The target is a HigA-family addiction module antidote protein from an Alphaproteobacteria bacterium.

Target sequence: MAAMTARHETIKPAHPGEHLREDYIPALKRAGVTLSGLARNLRTSRNNLNLILDARRGVSPEMAVKLAAVFPHTTPEFWANMQSNHDLWLARKTVDTSGITAVAVGQQAV

Starting antibody Fv, numbered sequentially along each chain: VH: EVQLVESGGGLVQPGGSLRLSCAASGYTIDSYVLHWVRQAPGKGLEWVARVEDGPDDISYNQKFKGRFTLSVDNSKNTAYLQMNSLRAEDTAVYYCARQALDWWGQGTLVTVSS VL: DIQMTQSPSSLSASVGDRVTITCRSSQSLLYSDGKNYLHWYQQKPGKAPKLLIYTASNLQSGVPSRFSGSGSGTDFTLTISSLQPEDFATYFCSQYLELPWTFGQGTKVEIK

Structure prediction before any mutation:
Amino acid sequence: MAAMTARHETIKPAHPGEHLREDYIPALKRAGVTLSGLARNLRTSRNNLNLILDARRGVSPEMAVKLAAVFPHTTPEFWANMQSNHDLWLARKTVDTSGITAVAVGQQAV
Amino acid sequence: EVQLVESGGGLVQPGGSLRLSCAASGYTIDSYVLHWVRQAPGKGLEWVARVEDGPDDISYNQKFKGRFTLSVDNSKNTAYLQMNSLRAEDTAVYYCARQALDWWGQGTLVTVSS
Amino acid sequence: DIQMTQSPSSLSASVGDRVTITCRSSQSLLYSDGKNYLHWYQQKPGKAPKLLIYTASNLQSGVPSRFSGSGSGTDFTLTISSLQPEDFATYFCSQYLELPWTFGQGTKVEIK
């Protein structure tokens, strides 16, 4: 069993695009800002924004900075860390580490 | 500077039609929800319709269903309200406004009279 | 539809007076995000409404600090702490929680 990755495997981290779609877009729409307006403010295409909202494209560090500027109660690290947590969770599920051998760095090799 | 300027109001006979325009400047018109709101002389305000992100994202007050049509021409940065089958009770100042009615134009008067 | 009822319909006041206008909605305007979806507007004759207070209690940019909004749920208040000559106008509340967006009937503030 995956030993100390249980937190990441039992707590499915949200994709930042899903978080944006579910927790921020409704409030933005109630404030009267359209998705086209958000994409324009983020200096990105509507298509790229849609791919992010559909969790088909990740939030880059550049986009994380822009999202924090639009949503000032968030930080670039908030968005970037969420993306990293999601990516690592997915990688742990999909990457085959059989055959990879641990190396004792900072110790004499056995 | 953000501005919304309505035009196209005037005198029209009952049963007639009129198209109002709302020209936006200082921002790109489809960046924010755009509304039409009206105020009959000496009366309160009444929400008419709004558009969010395109022609399939338009909502109407049921009171005006089938008679009024909102559209947007992004190339002209302008919204339109097509009003058909006009009645005396449609006499009002018609405003365009954006977002959650944060910014308003100055209005255009529509008078429906014989 | 959500009905909005204002009180009083009109009032007479002098410069310097504290003025309080109330607005009641037929159902709660408090949404699950913790915000009350209510605006206050000022309208002078022949002019468009001007937003004063958004989301029940937040002062719009460029609006003097003598204006304040309070309340939650179904009961809301607009307060003018010291009435100025330019404040004689009609005031409206509105809800923007659900369509159709609806407005109070207005409160006319007149010179005593």

All structures and binding outcomes here come from computation, not from measurement.

## Variant 1: VH 53 and VL 31

With VH D53E and VL Y31F, predicted binding is stronger than for the starting design. The longer glutamate keeps the aspartate's salt bridge to target R46 and its hydrogen bonds to S36 and the L35 and S36 backbone, adding one to T34. VL F31 rests against target R30, as the tyrosine did. Their separate contributions are unknown, and both carry forward in the new reference.

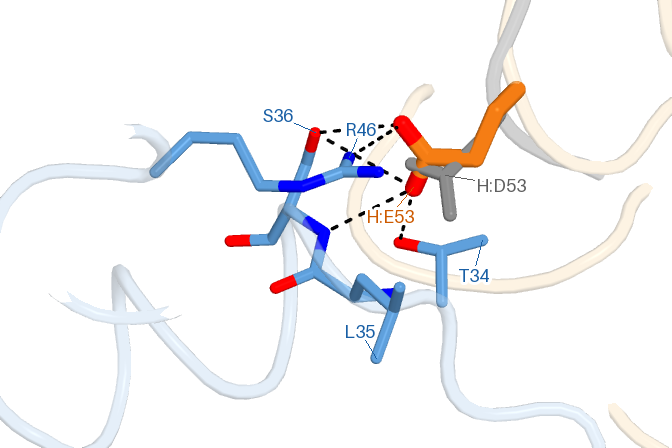
VH D53E beside target T34, L35, S36 and R46, with the old side chain gray, the new one orange and target residues blue. Only one of the repeated predictions is pictured each time, with dashes for its possible hydrogen bonds; a bond that most other predictions lack is treated as absent in the text.

## Variant 2: VH 30 and VL 31

Combining VH D30E with the reversal VL F31Y is predicted to be very harmful. In the reference, VH D30 forms a salt bridge with target R40 and a backbone hydrogen bond to T34. Although both mutations are conservative, the model cannot place this variant reliably, and the cause stays unresolved.

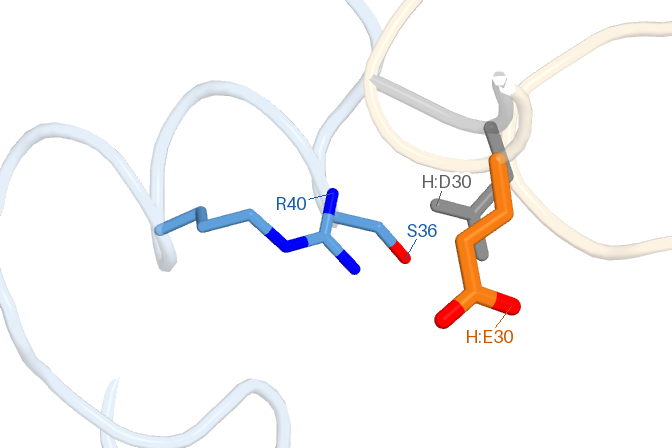
VH D30E, overlaid on the reference pose, near target S36 and R40.

## Variant 3: VH 32

VH Y32H is predicted to be harmful. Histidine still lies against target V33, but VH E53 loses its hydrogen bond to target T34. A smaller, more polar ring may be a poorer partner for the hydrophobic valine.

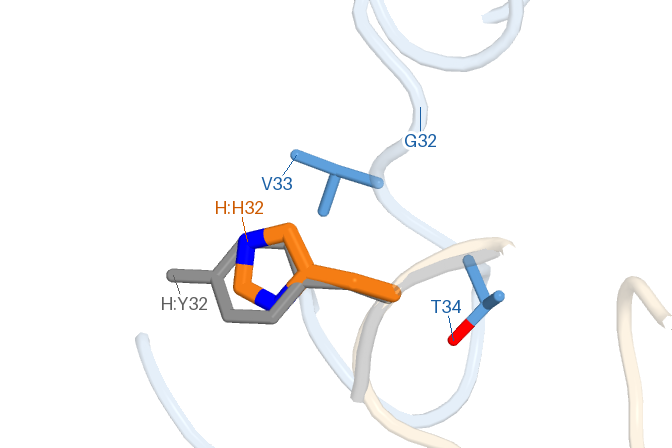
VH Y32H with target G32, V33 and T34.

## Variant 4: VH 99 and VL 33

Predicted binding is far weaker with VH Q99F and VL D33R. The reference's VH Q99 sits against target G32, while VL D33 has no lasting contact. The variant adds bulk at one site and reverses charge at the other, and either could explain why no dependable pose emerges.

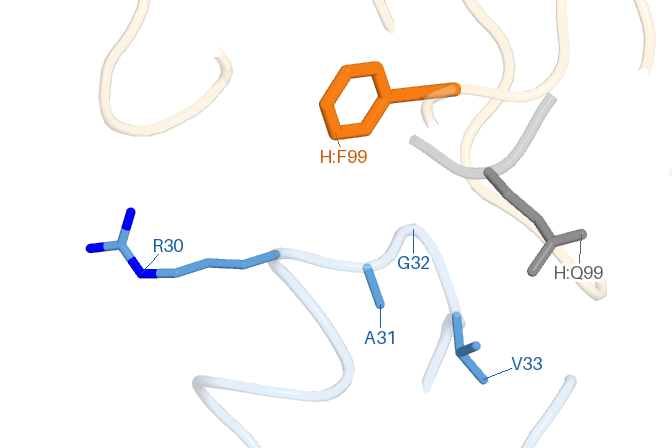
VH Q99F near target R30, A31, G32 and V33.

## Variant 5: VH 52

VH E52Y is predicted to be helpful. The glutamate in CDR-H2 only grazes target K29 and T34, whereas tyrosine presses against both and hydrogen-bonds to the L35 backbone. A broad ring with a polar tip seems to fill this space better, outweighing the loss of the hydrogen bond from VH E53 to target T34. This becomes the reference.

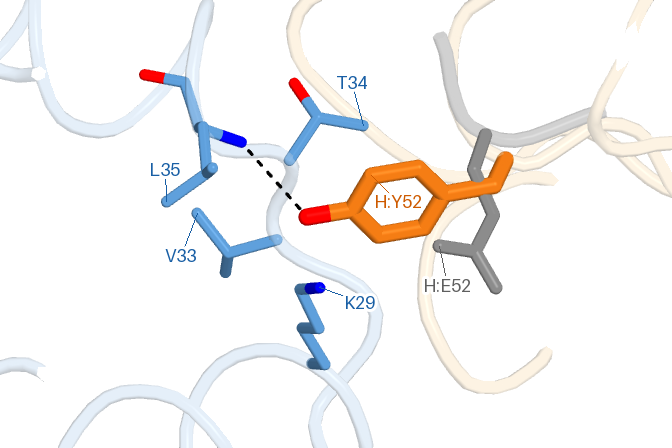
VH E52Y among target K29, V33, T34 and L35.

## Variant 6: VH 32 and VH 52

Together, VH Y32A and VH Y52K make predicted binding much weaker. They remove the ring against target V33 and the ring against K29 and T34, and the pose becomes uncertain. Lost packing or a new positive charge near target K29 could each contribute.

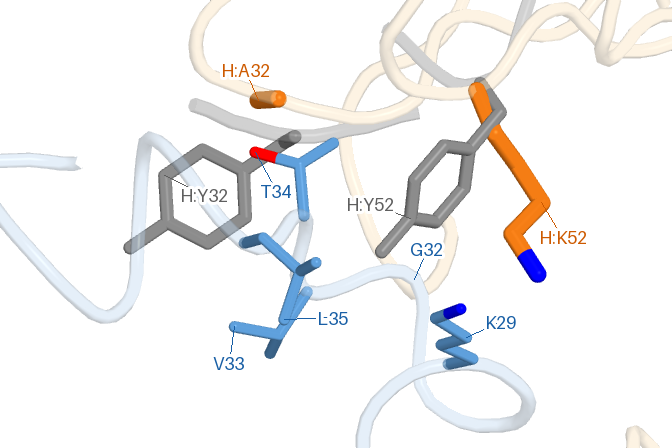
VH Y32A and VH Y52K with target K29, G32, V33, T34 and L35.

## Variant 7: VH 53 and VH 99

The pair VH E53L and VH Q99H is predicted to be strongly harmful. Leucine cannot reproduce the glutamate's salt bridge to target R46 or its hydrogen bonds around S36, and histidine brings a ring to the position beside target G32. The model finds no reliable arrangement, and the two effects cannot be separated.

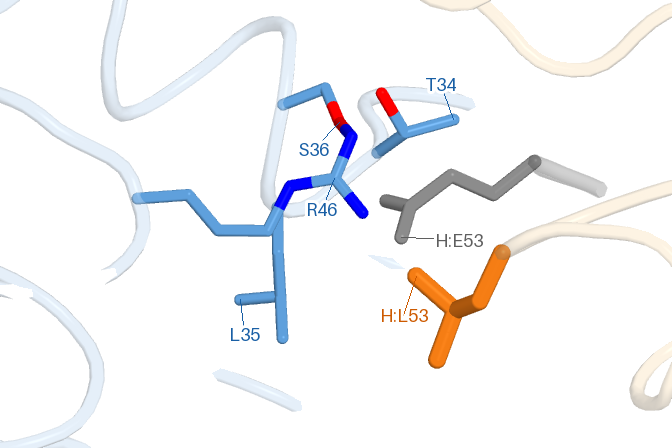
VH E53L beside target T34, L35, S36 and R46.

## Variant 8: VH 32 and VH 99

For VH Y32K with VH Q99I, predicted binding is far weaker. A charged chain replaces the ring against target V33, and a branched one replaces the glutamine against target G32. Both may fit this loop poorly, but there is no trustworthy pose to check.

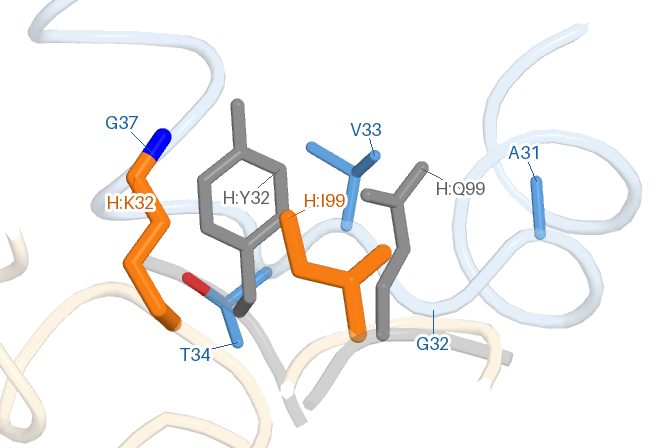
VH Y32K and VH Q99I, overlaid on the reference pose, near target A31, G32, V33, T34 and G37.

## Variant 9: VH 53

On its own, VH E53R is predicted to be very harmful. It puts a positive charge where glutamate pairs with target R46 and accepts hydrogen bonds around S36. Repulsion between the arginines is a likely reason, though the model cannot dock the variant with confidence.

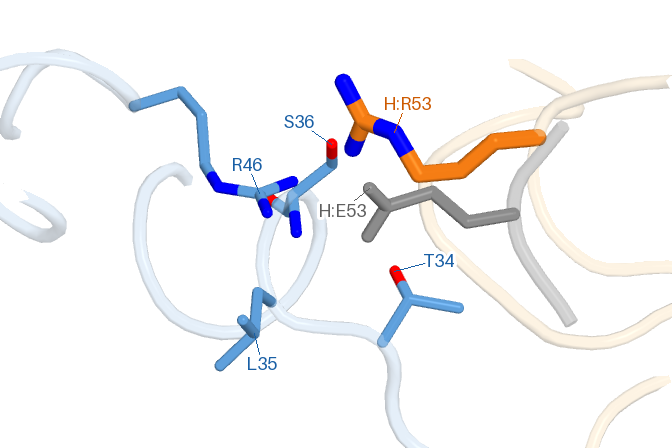
VH E53R, overlaid on the reference pose, near target T34, L35, S36 and R46.

## Variant 10: VH 99

VH Q99G makes predicted binding stronger. Glutamine rests against target G32, while glycine only brushes A31 and G32. However, neighboring VH A100 now meets target A31, suggesting that removing the side chain lets CDR-H3 settle closer. The gain comes despite VH E53 losing its hydrogen bonds to the target L35 and S36 backbone. This is the new reference.

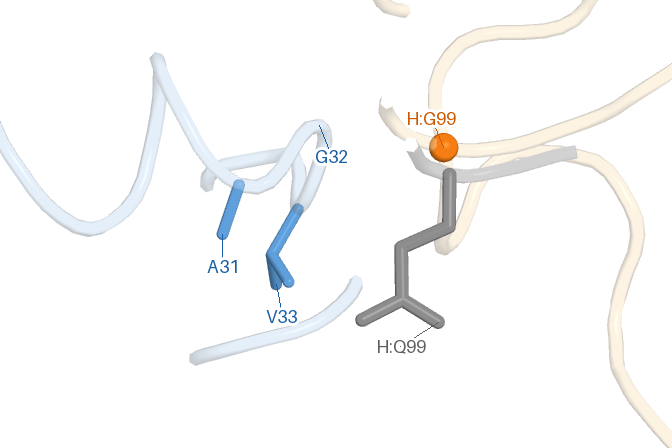
VH Q99G next to target A31, G32 and V33.

## Variant 11: VH 31 and VH 32

Introducing VH S31I and VH Y32G leaves predicted binding much weaker. In the reference, VH S31 hydrogen-bonds to target T34 through its backbone and also bonds to R40. The mutations remove its hydroxyl and the neighboring ring against target V33. No credible pose remains, and neither mutation can be singled out.

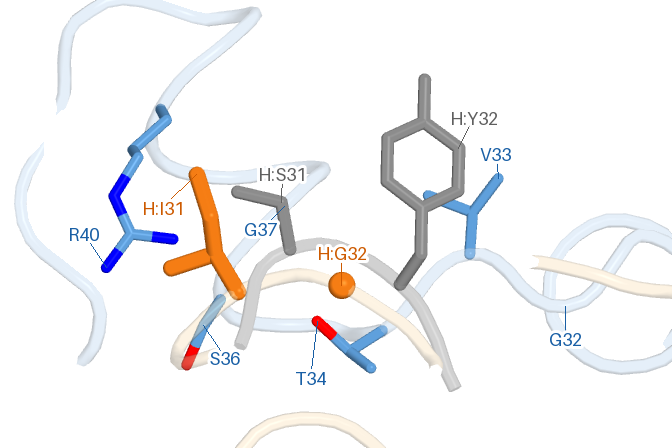
VH S31I and VH Y32G, overlaid on the reference pose, near target G32, V33, T34, S36, G37 and R40.

## Variant 12: VH 31

VH S31L is predicted to be harmful. Leucine keeps the backbone bonds to target T34 and lies against S36, G37 and R40, but loses serine's hydrogen bond to R40. That arginine also loses its contact with VH T28 and its salt bridge with VH D30. The added bulk apparently disrupts a polar network worth more than the new packing.

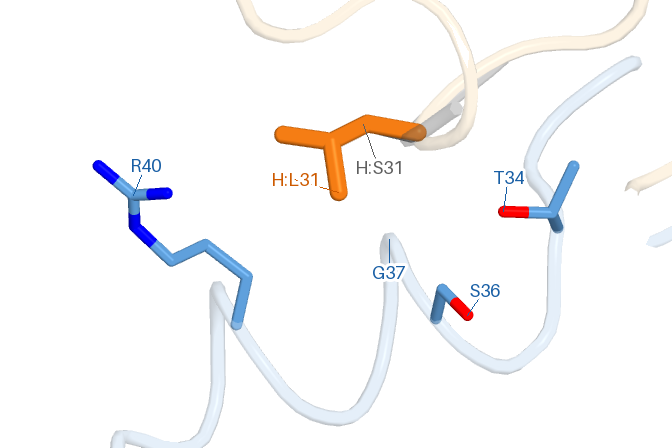
VH S31L with target T34, S36, G37 and R40.

## Variant 13: VH 31

With VH S31R, predicted binding is far weaker. The backbone bonds to target T34 survive, and VH E53 regains its bonds to the target L35 and S36 backbone. Yet the new arginine lies against target G37 and R40, probably paying heavily for replacing a hydrogen bond to R40 with a like charge.

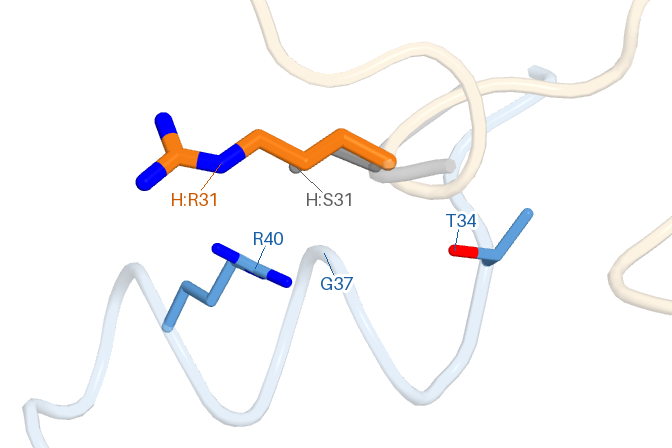
VH S31R with target T34, G37 and R40.

## Variant 14: VH 33

VH V33E is predicted to be harmless, though no improvement. Like valine, glutamate touches target G32 and forms a backbone-to-backbone hydrogen bond with it, which may explain the tolerance. VH Y52 gains a bond to the target V33 backbone without evident benefit. The reference keeps valine.

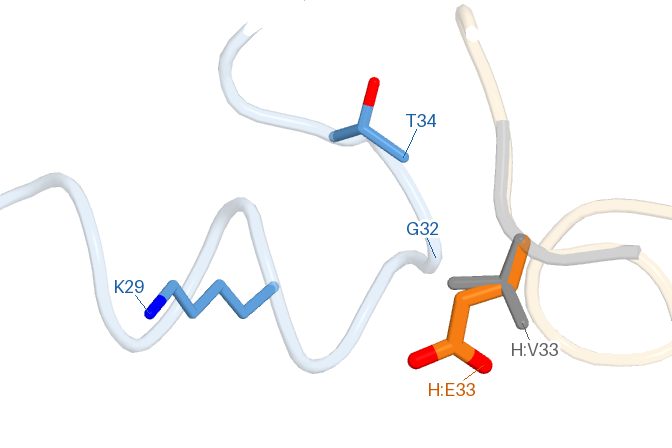
VH V33E near target K29, G32 and T34.

## Variant 15: VH 30 and VL 96

Predicted binding is weaker with VH D30P and VL Y96Q. Proline retains the backbone bond to target T34 but cannot form the salt bridge with R40. VL Q96 makes a backbone hydrogen bond to target R30, which the tyrosine only skims, while VL L97 loses its own. VH E53 regains a bond to the target S36 backbone. The missing salt bridge is a plausible cost, but is not isolated here.

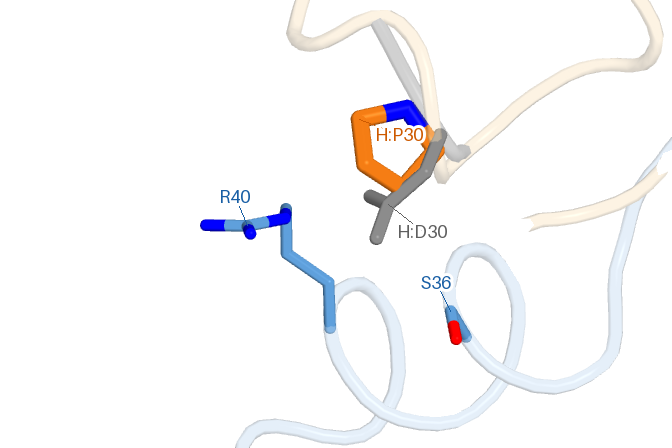
VH D30P near target S36 and R40.

## Variant 16: VH 31 and VL 35

VH S31L combined with VL K35E is predicted to be very harmful. Leucine again costs target R40 its hydrogen bond and its contacts with VH T28 and D30, although VL Y96 now leans on target R30. The penalty exceeds that of S31L alone, implicating K35E. Neither residue at VL 35 steadily touches the target, so the contacts do not explain the difference.

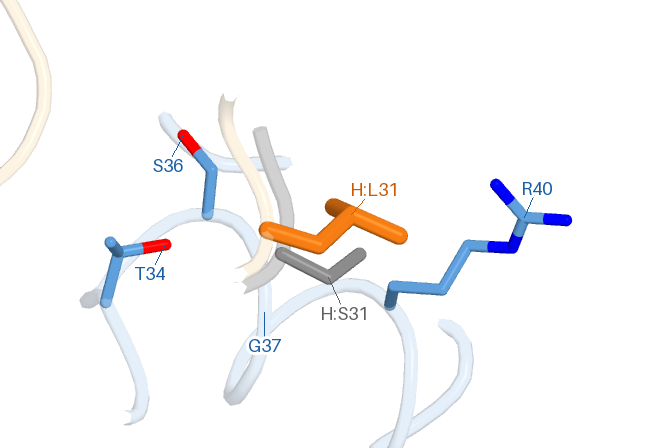
VH S31L with target T34, S36, G37 and R40.

## Variant 17: VH 53

Reverting with VH E53D leaves predicted binding about the same. Aspartate preserves the contact with target T34, the hydrogen bond to S36 and the salt bridge to R46, and adds a bond to the S36 backbone. In this background, charge seems to matter more than length. The reference keeps glutamate.

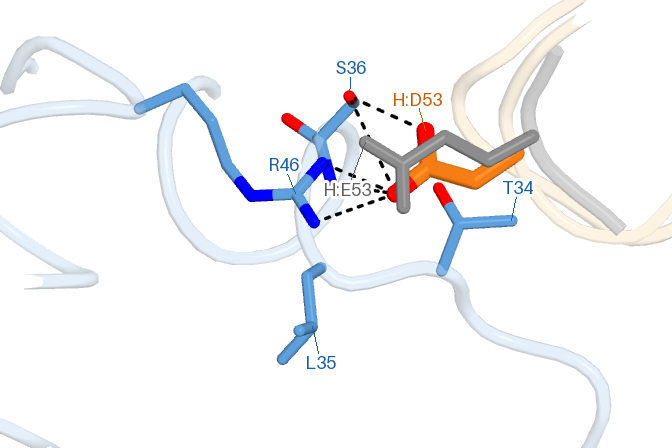
VH E53D beside target T34, L35, S36 and R46.

## Variant 18: VH 32

VH Y32V is predicted to be harmful. Valine loses the tyrosine's contact with target V33 and makes only glancing contact with G32 and T34, while VH E53 regains a bond to the target S36 backbone. Hydrophobicity alone seems insufficient without the ring's reach, and the reference stands.

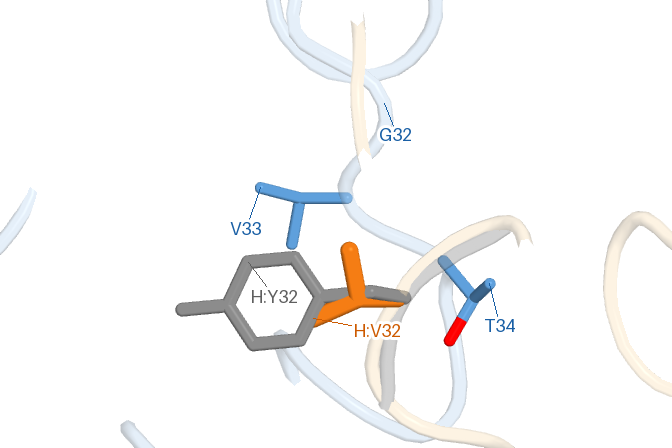
VH Y32V with target G32, V33 and T34.

## What the target wants

The best design is variant 10, carrying VH E52Y, D53E and Q99G with VL Y31F. Its interface is modelled with confidence, and its predicted binding is far stronger than at the start.

Final sequence: VH: EVQLVESGGGLVQPGGSLRLSCAASGYTIDSYVLHWVRQAPGKGLEWVARVYEGPDDISYNQKFKGRFTLSVDNSKNTAYLQMNSLRAEDTAVYYCARGALDWWGQGTLVTVSS VL: DIQMTQSPSSLSASVGDRVTITCRSSQSLLFSDGKNYLHWYQQKPGKAPKLLIYTASNLQSGVPSRFSGSGSGTDFTLTISSLQPEDFATYFCSQYLELPWTFGQGTKVEIK

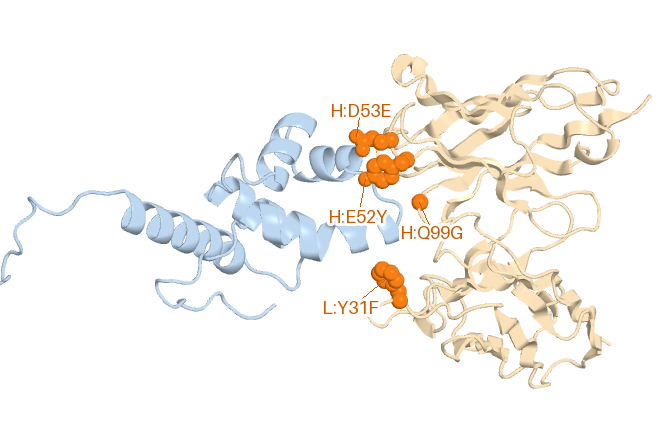
The final complex, with the target pale blue, the binder pale orange and side chains that differ from the start as orange spheres.

The predictions favor a binder that grips the target's G32–T34 loop through the CDR-H1 backbone and gives the nearby arginines polar partners. Target R40 is served by VH T28, an aspartate at VH 30 and a small serine at VH 31. Target R46 calls for either acid at VH 53.

Tyrosine is preferred at VH 32, against target V33, and at VH 52, against K29 and T34. Glycine is favored at VH 99, with VH A100 meeting target A31, while VH 33 accepts valine or glutamate. VL F31, VL Y37 and the VL L97 backbone hold target R30.

The predictions argue against positive charge facing target R40 or R46, bulk at VH 31 and smaller side chains at VH 32.